Designing a minibinder against a bacterial DUF192 domain-containing protein

Our target, a DUF192 domain-containing protein, has this sequence: MTPPTGPRYLLATLLGTAIAATATATPAVIPLKLPSGKVLQTEVMVSDEDRQMGLMFRPSLPLDHGMLFIFEQPDFHAIWMKNCKFPIDIVWLDAQRKVVHVAPKVPPCEAEPCPVYQPLQRASFVVELSAGQAAREKAVVGSKLEFTLPPLR

We start from this 68-residue minibinder: QVVPAPYSDMSSDEAALAQYLRDVDIAIRIYKRDGGSPEELRRDLAQLERDHEEGVARRRARDAAARQ

Predicted structure:
Amino acid sequence: MTPPTGPRYLLATLLGTAIAATATATPAVIPLKLPSGKVLQTEVMVSDEDRQMGLMFRPSLPLDHGMLFIFEQPDFHAIWMKNCKFPIDIVWLDAQRKVVHVAPKVPPCEAEPCPVYQPLQRASFVVELSAGQAAREKAVVGSKLEFTLPPLR
Amino acid sequence: QVVPAPYSDMSSDEAALAQYLRDVDIAIRIYKRDGGSPEELRRDLAQLERDHEEGVARRRARDAAARQ
Repeated sequence: MTPPTGPRYLLATLLGTAIAATATATPAVIPLKLPSGKVLQTEVMVSDEDRQMGLMFRPSLPLDHGMLFIFEQPDFHAIWMKNCKFPIDIVWLDAQRKVVHVAPKVPPCEAEPCPVYQPLQRASFVVELSAGQAAREKAVVGSKLEFTLPPLR
Repeated sequence: QVVPAPYSDMSSDEAALAQYLRDVDIAIRIYKRDGGSPEELRRDLAQLERDHEEGVARRRARDAAARQ
């Protein structure tokens, strides 16, 4: 087997340089405190691209990690489990970071069209947690989560 | 993850292709980041291709039925 150096690798690295040219910043990670007092390392999804990516293709979500979606407008933000590999809890928060809706143990989408999950009240944030964690950590309707928003500009 | 608006805007093959290519890019980036096996990546890419083809077929069937 010829070693992976020389002109053949230059052709393969054209694909690699395309990947490098598409390099995007890793989302910010912030501490997020659940009503129980448990603190998660939480990835923050701000752009449309990041919010659409979410947990797609991830093999797992560690129990001390979460994902926070930030929206500029309160709305009945729709979430689905397209391209996901494990169940999660979906928690919708209003602008005061109070839980307004929980969808617990939401399974991966098995076949399109994917089921859509929405809150019964307008939300400004969505938090995604490991399945069952919302109940365990007391993130129930009416409770508050604590976090500091990262700089947006 | 958030449903893109408009999700039901499967109104063109171009929009569907753009979404498919975006999902492929995401899959590759996540497997590079997390160190997944090449076989897992191949399965994910094959599923994305099937989903794309099935979605196009469903939309074209709907469009044809709407013209009757």

Every structure and binding outcome here is computed, and none is measured in an experiment.

Let's look at the site. The binder's first residues, Q1, V2 and V3, form backbone hydrogen bonds with target W80, R51 and A78, respectively. Binder I26, A27 and I30 on the first helix, and D44 and L48 on the second, gather around F57 in a target loop. Salt bridges join binder D23 to target K82, binder D44 to target K85, and binder R29 to target E49.

Step 1. We begin with D34N, in the binder's first helix, and it comes out ahead in the prediction. Aspartate and asparagine both only graze target R58 and P59, so the local contacts don't explain the gain. Farther away, binder Q1 trades contacts with target Q52, W80 and K82 for contacts with G54 and L55, including a hydrogen bond to the L55 backbone. We keep N34.

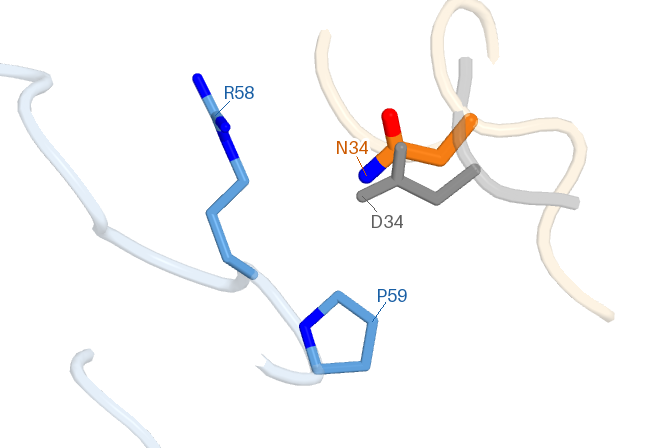
D34N beside target R58 and P59, with the old side chain in gray, the new one in orange and target residues in blue. Here and below, any dashes link polar atoms that lie close in one sampled model; the text goes by what most predictions agree on, which may be fewer bonds.

Step 2. A27L, in the same helix, is expected to be a much weaker binder than the best design so far. Leucine rests against target F57, just as alanine does, so the added hydrophobic bulk finds no new partner. Binder D23 also ends up near the like charge of target E112, but the contacts don't account for so large a loss.

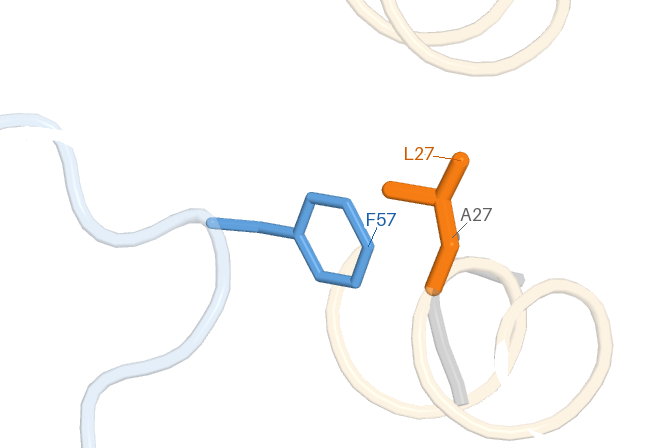
A27L and target F57, with the old binder laid onto the new pose.

Step 3. At the binder's N-terminus, Q1K is predicted to destabilize the complex. Lysine forms a salt bridge with target E128, which sounds attractive, but it gives up glutamine's contact with target M53 and its hydrogen bond to the target L55 backbone. This pocket probably suits a neutral amide that can reach both L55 and E128.

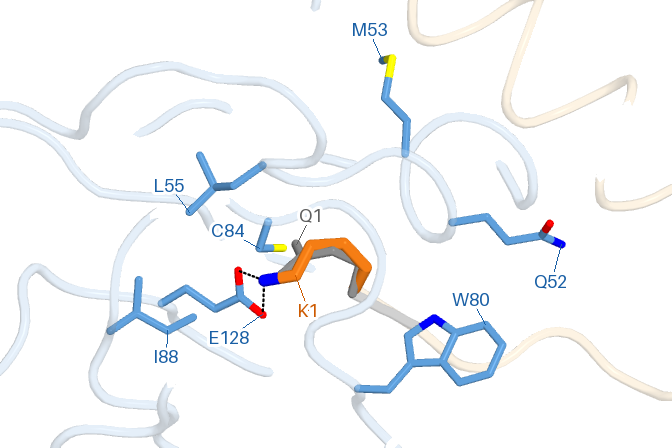
Q1K among target residues including M53, L55, W80 and E128.

Step 4. Back in the first helix, I26R falls far behind in the prediction. Isoleucine nestles against target M53, M56 and F57, whereas the arginine variant cannot be placed reliably on the target. A charged group is likely a poor match for this greasy patch of methionines and an aromatic ring.

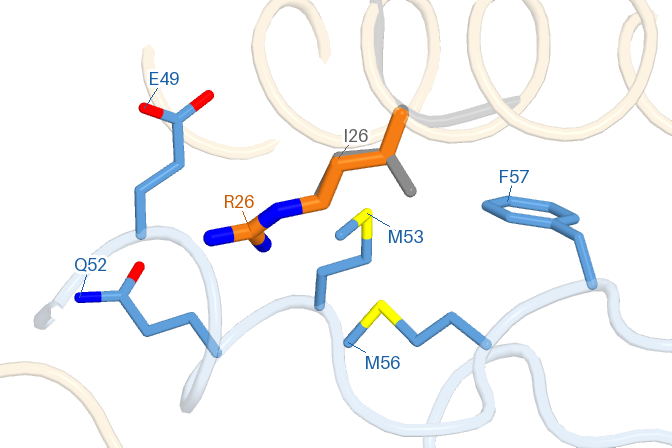
I26R laid onto the earlier pose, near target M53, M56 and F57.

Step 5. We take R22K and L48A together, one in each helix, and the result is expected to be a weaker binder. Lysine preserves arginine's hydrogen bond to target Q52 but loses its contact with target E49. Alanine no longer reaches target F57 as leucine does. Either loss could be responsible.

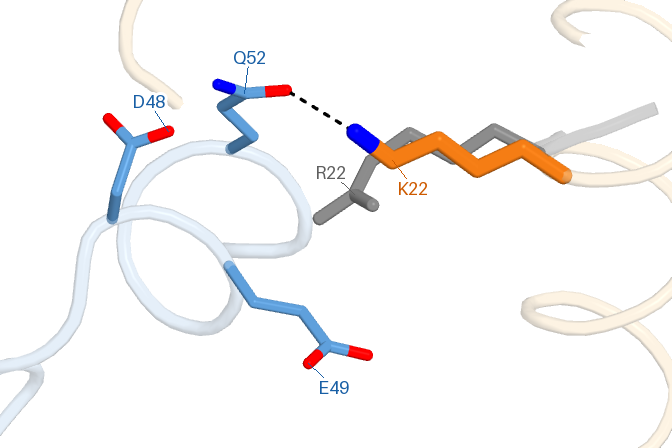
R22K beside target D48, E49 and Q52.

Step 6. In the second helix, D44F comes out behind in the prediction. Aspartate touches target F57 and pairs with K85. Phenylalanine lies against target M56, F57 and K82, but it cannot form that salt bridge. The binder also shifts, and its Q1 loses the hydrogen bond to target L55. The new packing apparently doesn't repay those losses.

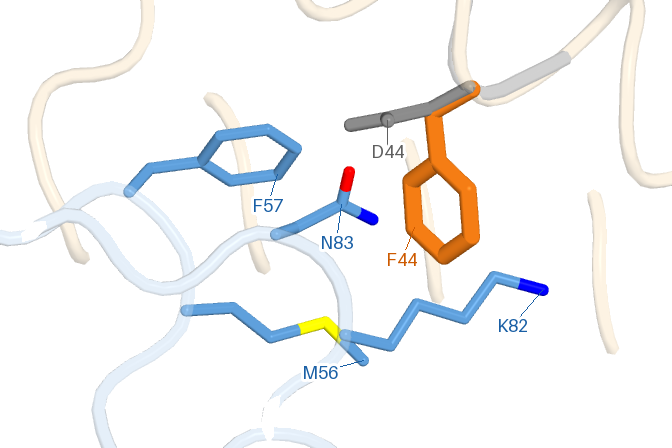
D44F with target M56, F57, K82 and N83, the old binder overlaid on the new pose.

Step 7. A27K, in the first helix, is predicted to destabilize the complex. Alanine sits against target F57, while lysine merely brushes target K82, another positive residue. The binder moves, breaking the salt bridge from its D23 to target K82 and drawing its I26 away from target M53 and M56. That disturbance plausibly explains the cost.

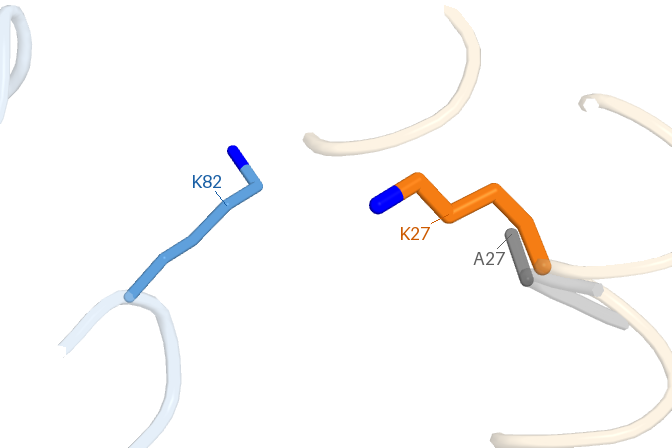
A27K near target K82, with the old binder laid onto the new pose.

Step 8. At the same position, A27R is predicted to stabilize the complex. Arginine retains the contact with target F57 that lysine loses, perhaps because its flat guanidinium group suits an aromatic ring. Elsewhere, binder Q19 and D23 gain packing against target W80 and K82, respectively, although binder I26 loses touch with F57. The best design so far now carries R27 and N34.

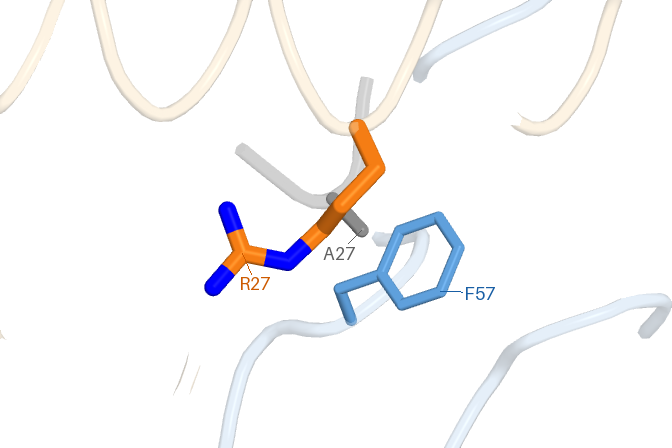
A27R beside target F57.

Step 9. With D23T, a turn earlier in that helix, we expect a much weaker binder. Aspartate forms a salt bridge with target K82; neutral threonine leans on target M56 instead. The pose changes, and binder Q1 loses its hold on target G54 and L55. The salt bridge seems worth having, even with the negative charge of target E112 nearby.

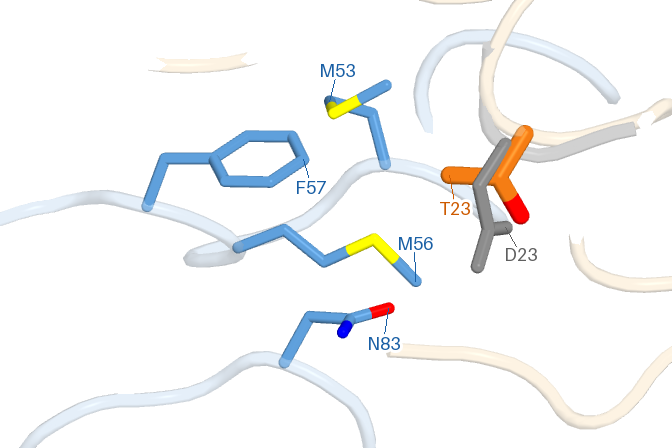
D23T with target M53, M56, F57 and N83, the old binder overlaid on the new pose.

Step 10. L48V, in the second helix, lands far behind in the prediction. Leucine reaches target F57, but valine, only a carbon smaller, makes no lasting contact with the target. Again the binder shifts and its Q1 parts from target G54 and L55. Position 48 appears to need reach as well as hydrophobicity.

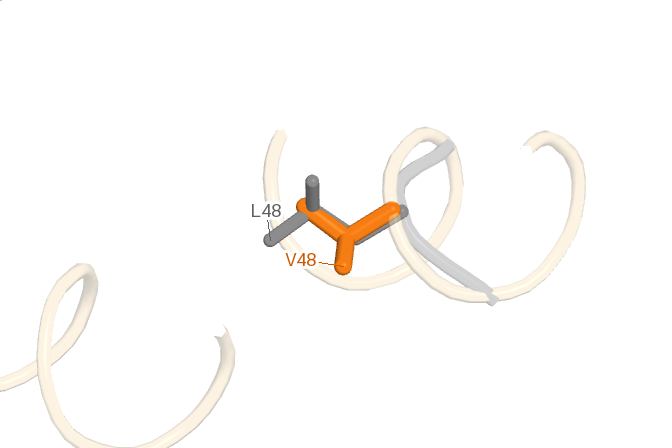
L48V, with the old binder laid onto the new pose and no target residue near enough to draw.

Step 11. Pairing S12N with R27A, both in the first helix, is expected to give a weaker binder. Position 12 has no consistent target contact either way. Alanine at 27 still touches target F57, but the packing that binder Q19 and D23 gain in step 8 disappears. That step points to the loss of arginine as the likely cause, though S12N may contribute.

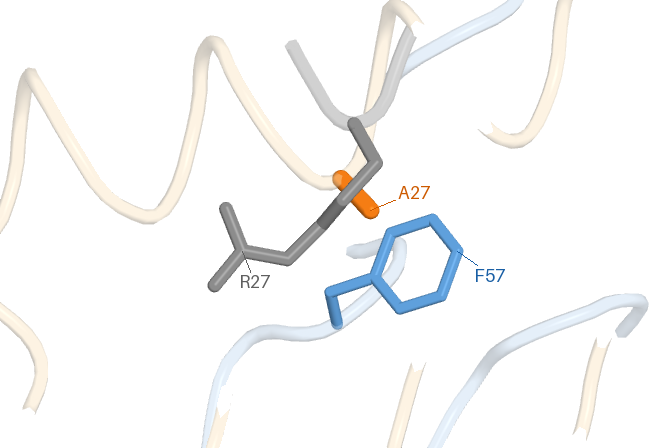
R27A beside target F57.

Step 12. Q1N at the tip and R33L in the first helix are together predicted to destabilize the complex severely. The variant has no dependable placement, so we can only consider what is at stake. Asparagine may be too short for glutamine's hydrogen bonds to target L55 and E128. Leucine cannot reproduce arginine's salt bridge to target D50 or its hydrogen bond to the target A25 backbone. We can't separate the two effects.

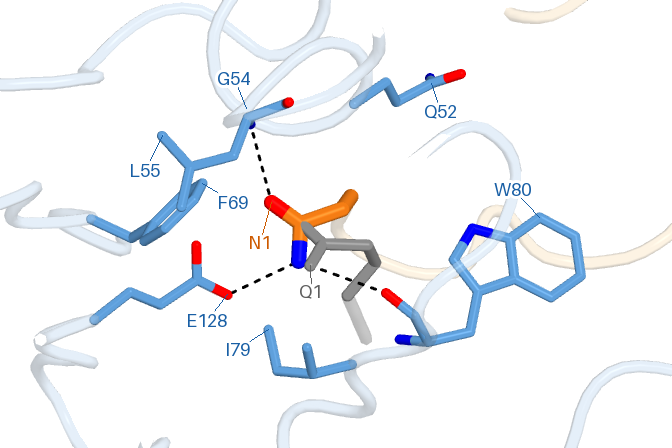
Q1N among target residues including G54, L55, W80 and E128.

Step 13. R29N and R33F, a helical turn apart, put the design far behind in the prediction. In the best design so far, these arginines pair with target E49 and D50, respectively. Without them, where the binder sits becomes uncertain. Removing positive charge opposite this acidic stretch is a plausible cause, though neither change is tested alone.

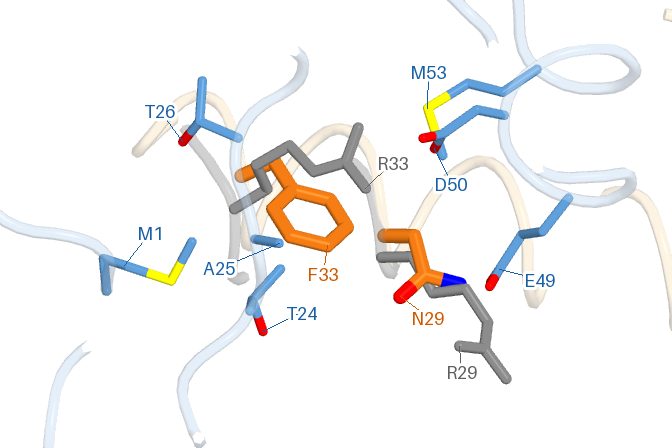
R29N and R33F laid onto the earlier pose, near target A25, T26, E49 and D50.

Step 14. Next come R27F and N34I, both in the first helix, and we expect a far weaker binder. Beforehand, binder R27 lies against target F57, and binder N34 has no persistent partner. Afterward, the predicted arrangement is too uncertain to read contacts from. Both changes swap a polar side chain for a hydrophobic one, but we can't say which does the damage.

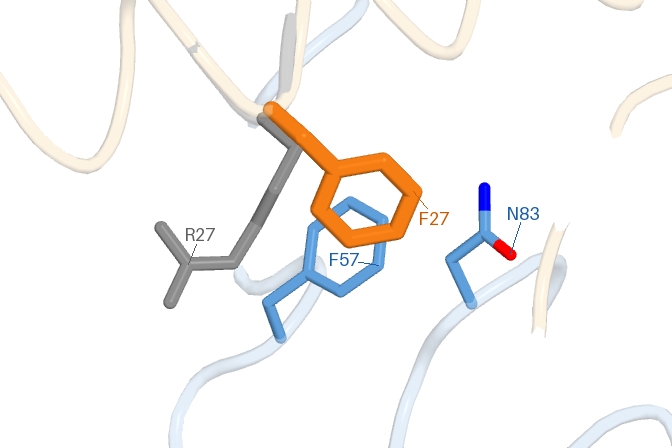
R27F laid onto the earlier pose, beside target F57 and N83.

Step 15. A15N and I30S, also in the first helix, come out ahead in the prediction. Position 15 makes no stable target contact before or after, and serine only skims target M53, M56 and F57, where isoleucine presses against M53 and F57. Meanwhile, binder I26 regains target F57, binder R29 meets target M53, and binder N34 meets target R58. A smaller residue at 30 may let its neighbours settle in, but the credit belongs to the pair. Both join R27 and N34 in the best design so far.

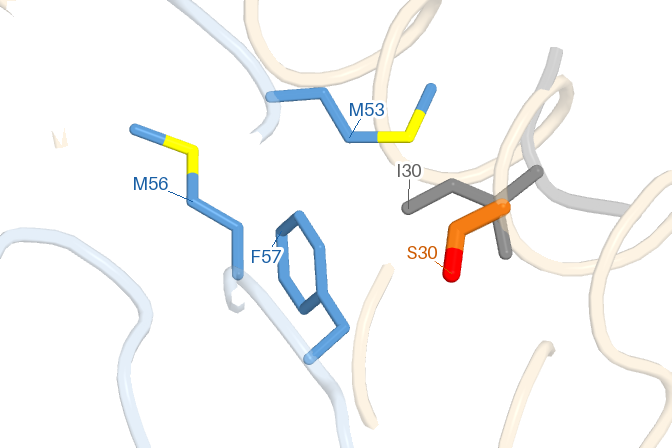
I30S beside target M53, M56 and F57.

Step 16. In that same helix, S12N with D23T is predicted to destabilize the complex. Position 12 still finds no regular partner. Threonine at 23 gives up the salt bridge to target K82 for glancing contacts with F57, K82 and N83, and binder D44 slips off target F57. As in step 9, the missing aspartate is the likelier cause.

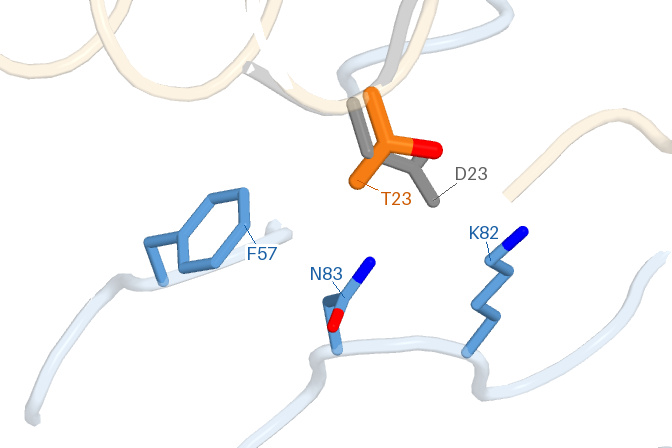
D23T beside target F57, K82 and N83.

Step 17. At the N-terminus, Q1W and V2F are expected to make a weaker binder. Here the segment slides by one residue. Tryptophan takes over binder V2's place against target R51, F69 and F71, while phenylalanine takes binder V3's place against target A78, I79, W80 and V116. Glutamine's hydrogen bonds to target L55 and E128 are gone, and the aromatic packing apparently doesn't make up for them.

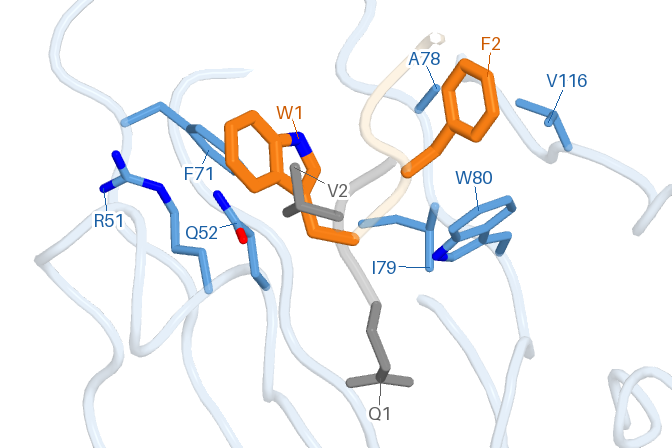
Q1W and V2F among target residues including R51, F71, A78, I79, W80 and V116.

Step 18. Q1L, on its own, is predicted to destabilize the complex greatly. Leucine keeps the backbone hydrogen bond with target W80 and lies against M53, M56, W80 and M81. Its backbone bonds to target E128, but its side chain cannot make glutamine's hydrogen bonds, and contacts with target G54, L55 and C84 vanish. Hydrophobic filling alone seems insufficient for this pocket.

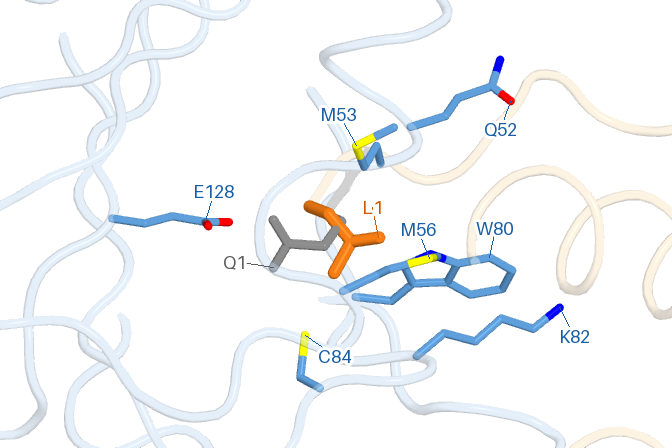
Q1L among target residues including M53, M56, W80 and E128.

The best design overall comes from step 15. It carries A15N, A27R, I30S and D34N, has a confidently modelled interface, and is expected to be a much stronger binder than the starting design.

Here is its sequence: QVVPAPYSDMSSDENALAQYLRDVDIRIRSYKRNGGSPEELRRDLAQLERDHEEGVARRRARDAAARQ

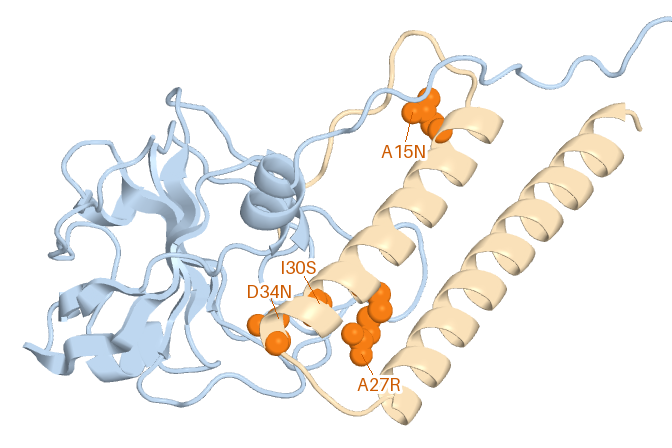
The whole final complex, with the target in pale blue, the binder in pale orange and the side chains that differ from the start as orange spheres.

So what does this target want? At the binder's N-terminus, the predictions favor a segment held by backbone hydrogen bonds, with Q1 bonding to target L55 and E128. Binder V2 covers target F69 and F71, and binder V3 covers target I79, W80 and V116. Around target F57, they favor a hydrophobic isoleucine at binder position 26, arginine at 27 and leucine's full reach at 48.

They also favor complementary charges: binder D23 and D44 opposite target K82 and K85, and probably binder R29 and R33 near the target's acidic helix, though that evidence comes from paired changes. Asparagine is preferred to aspartate at binder position 34, and serine at 30 is favored when accompanied by N15.

The predictions argue against replacing binder Q1, shifting the register of the N-terminal segment, putting a charge at 26, using leucine or lysine at 27, shortening 48, or removing the acids at 23 and 44.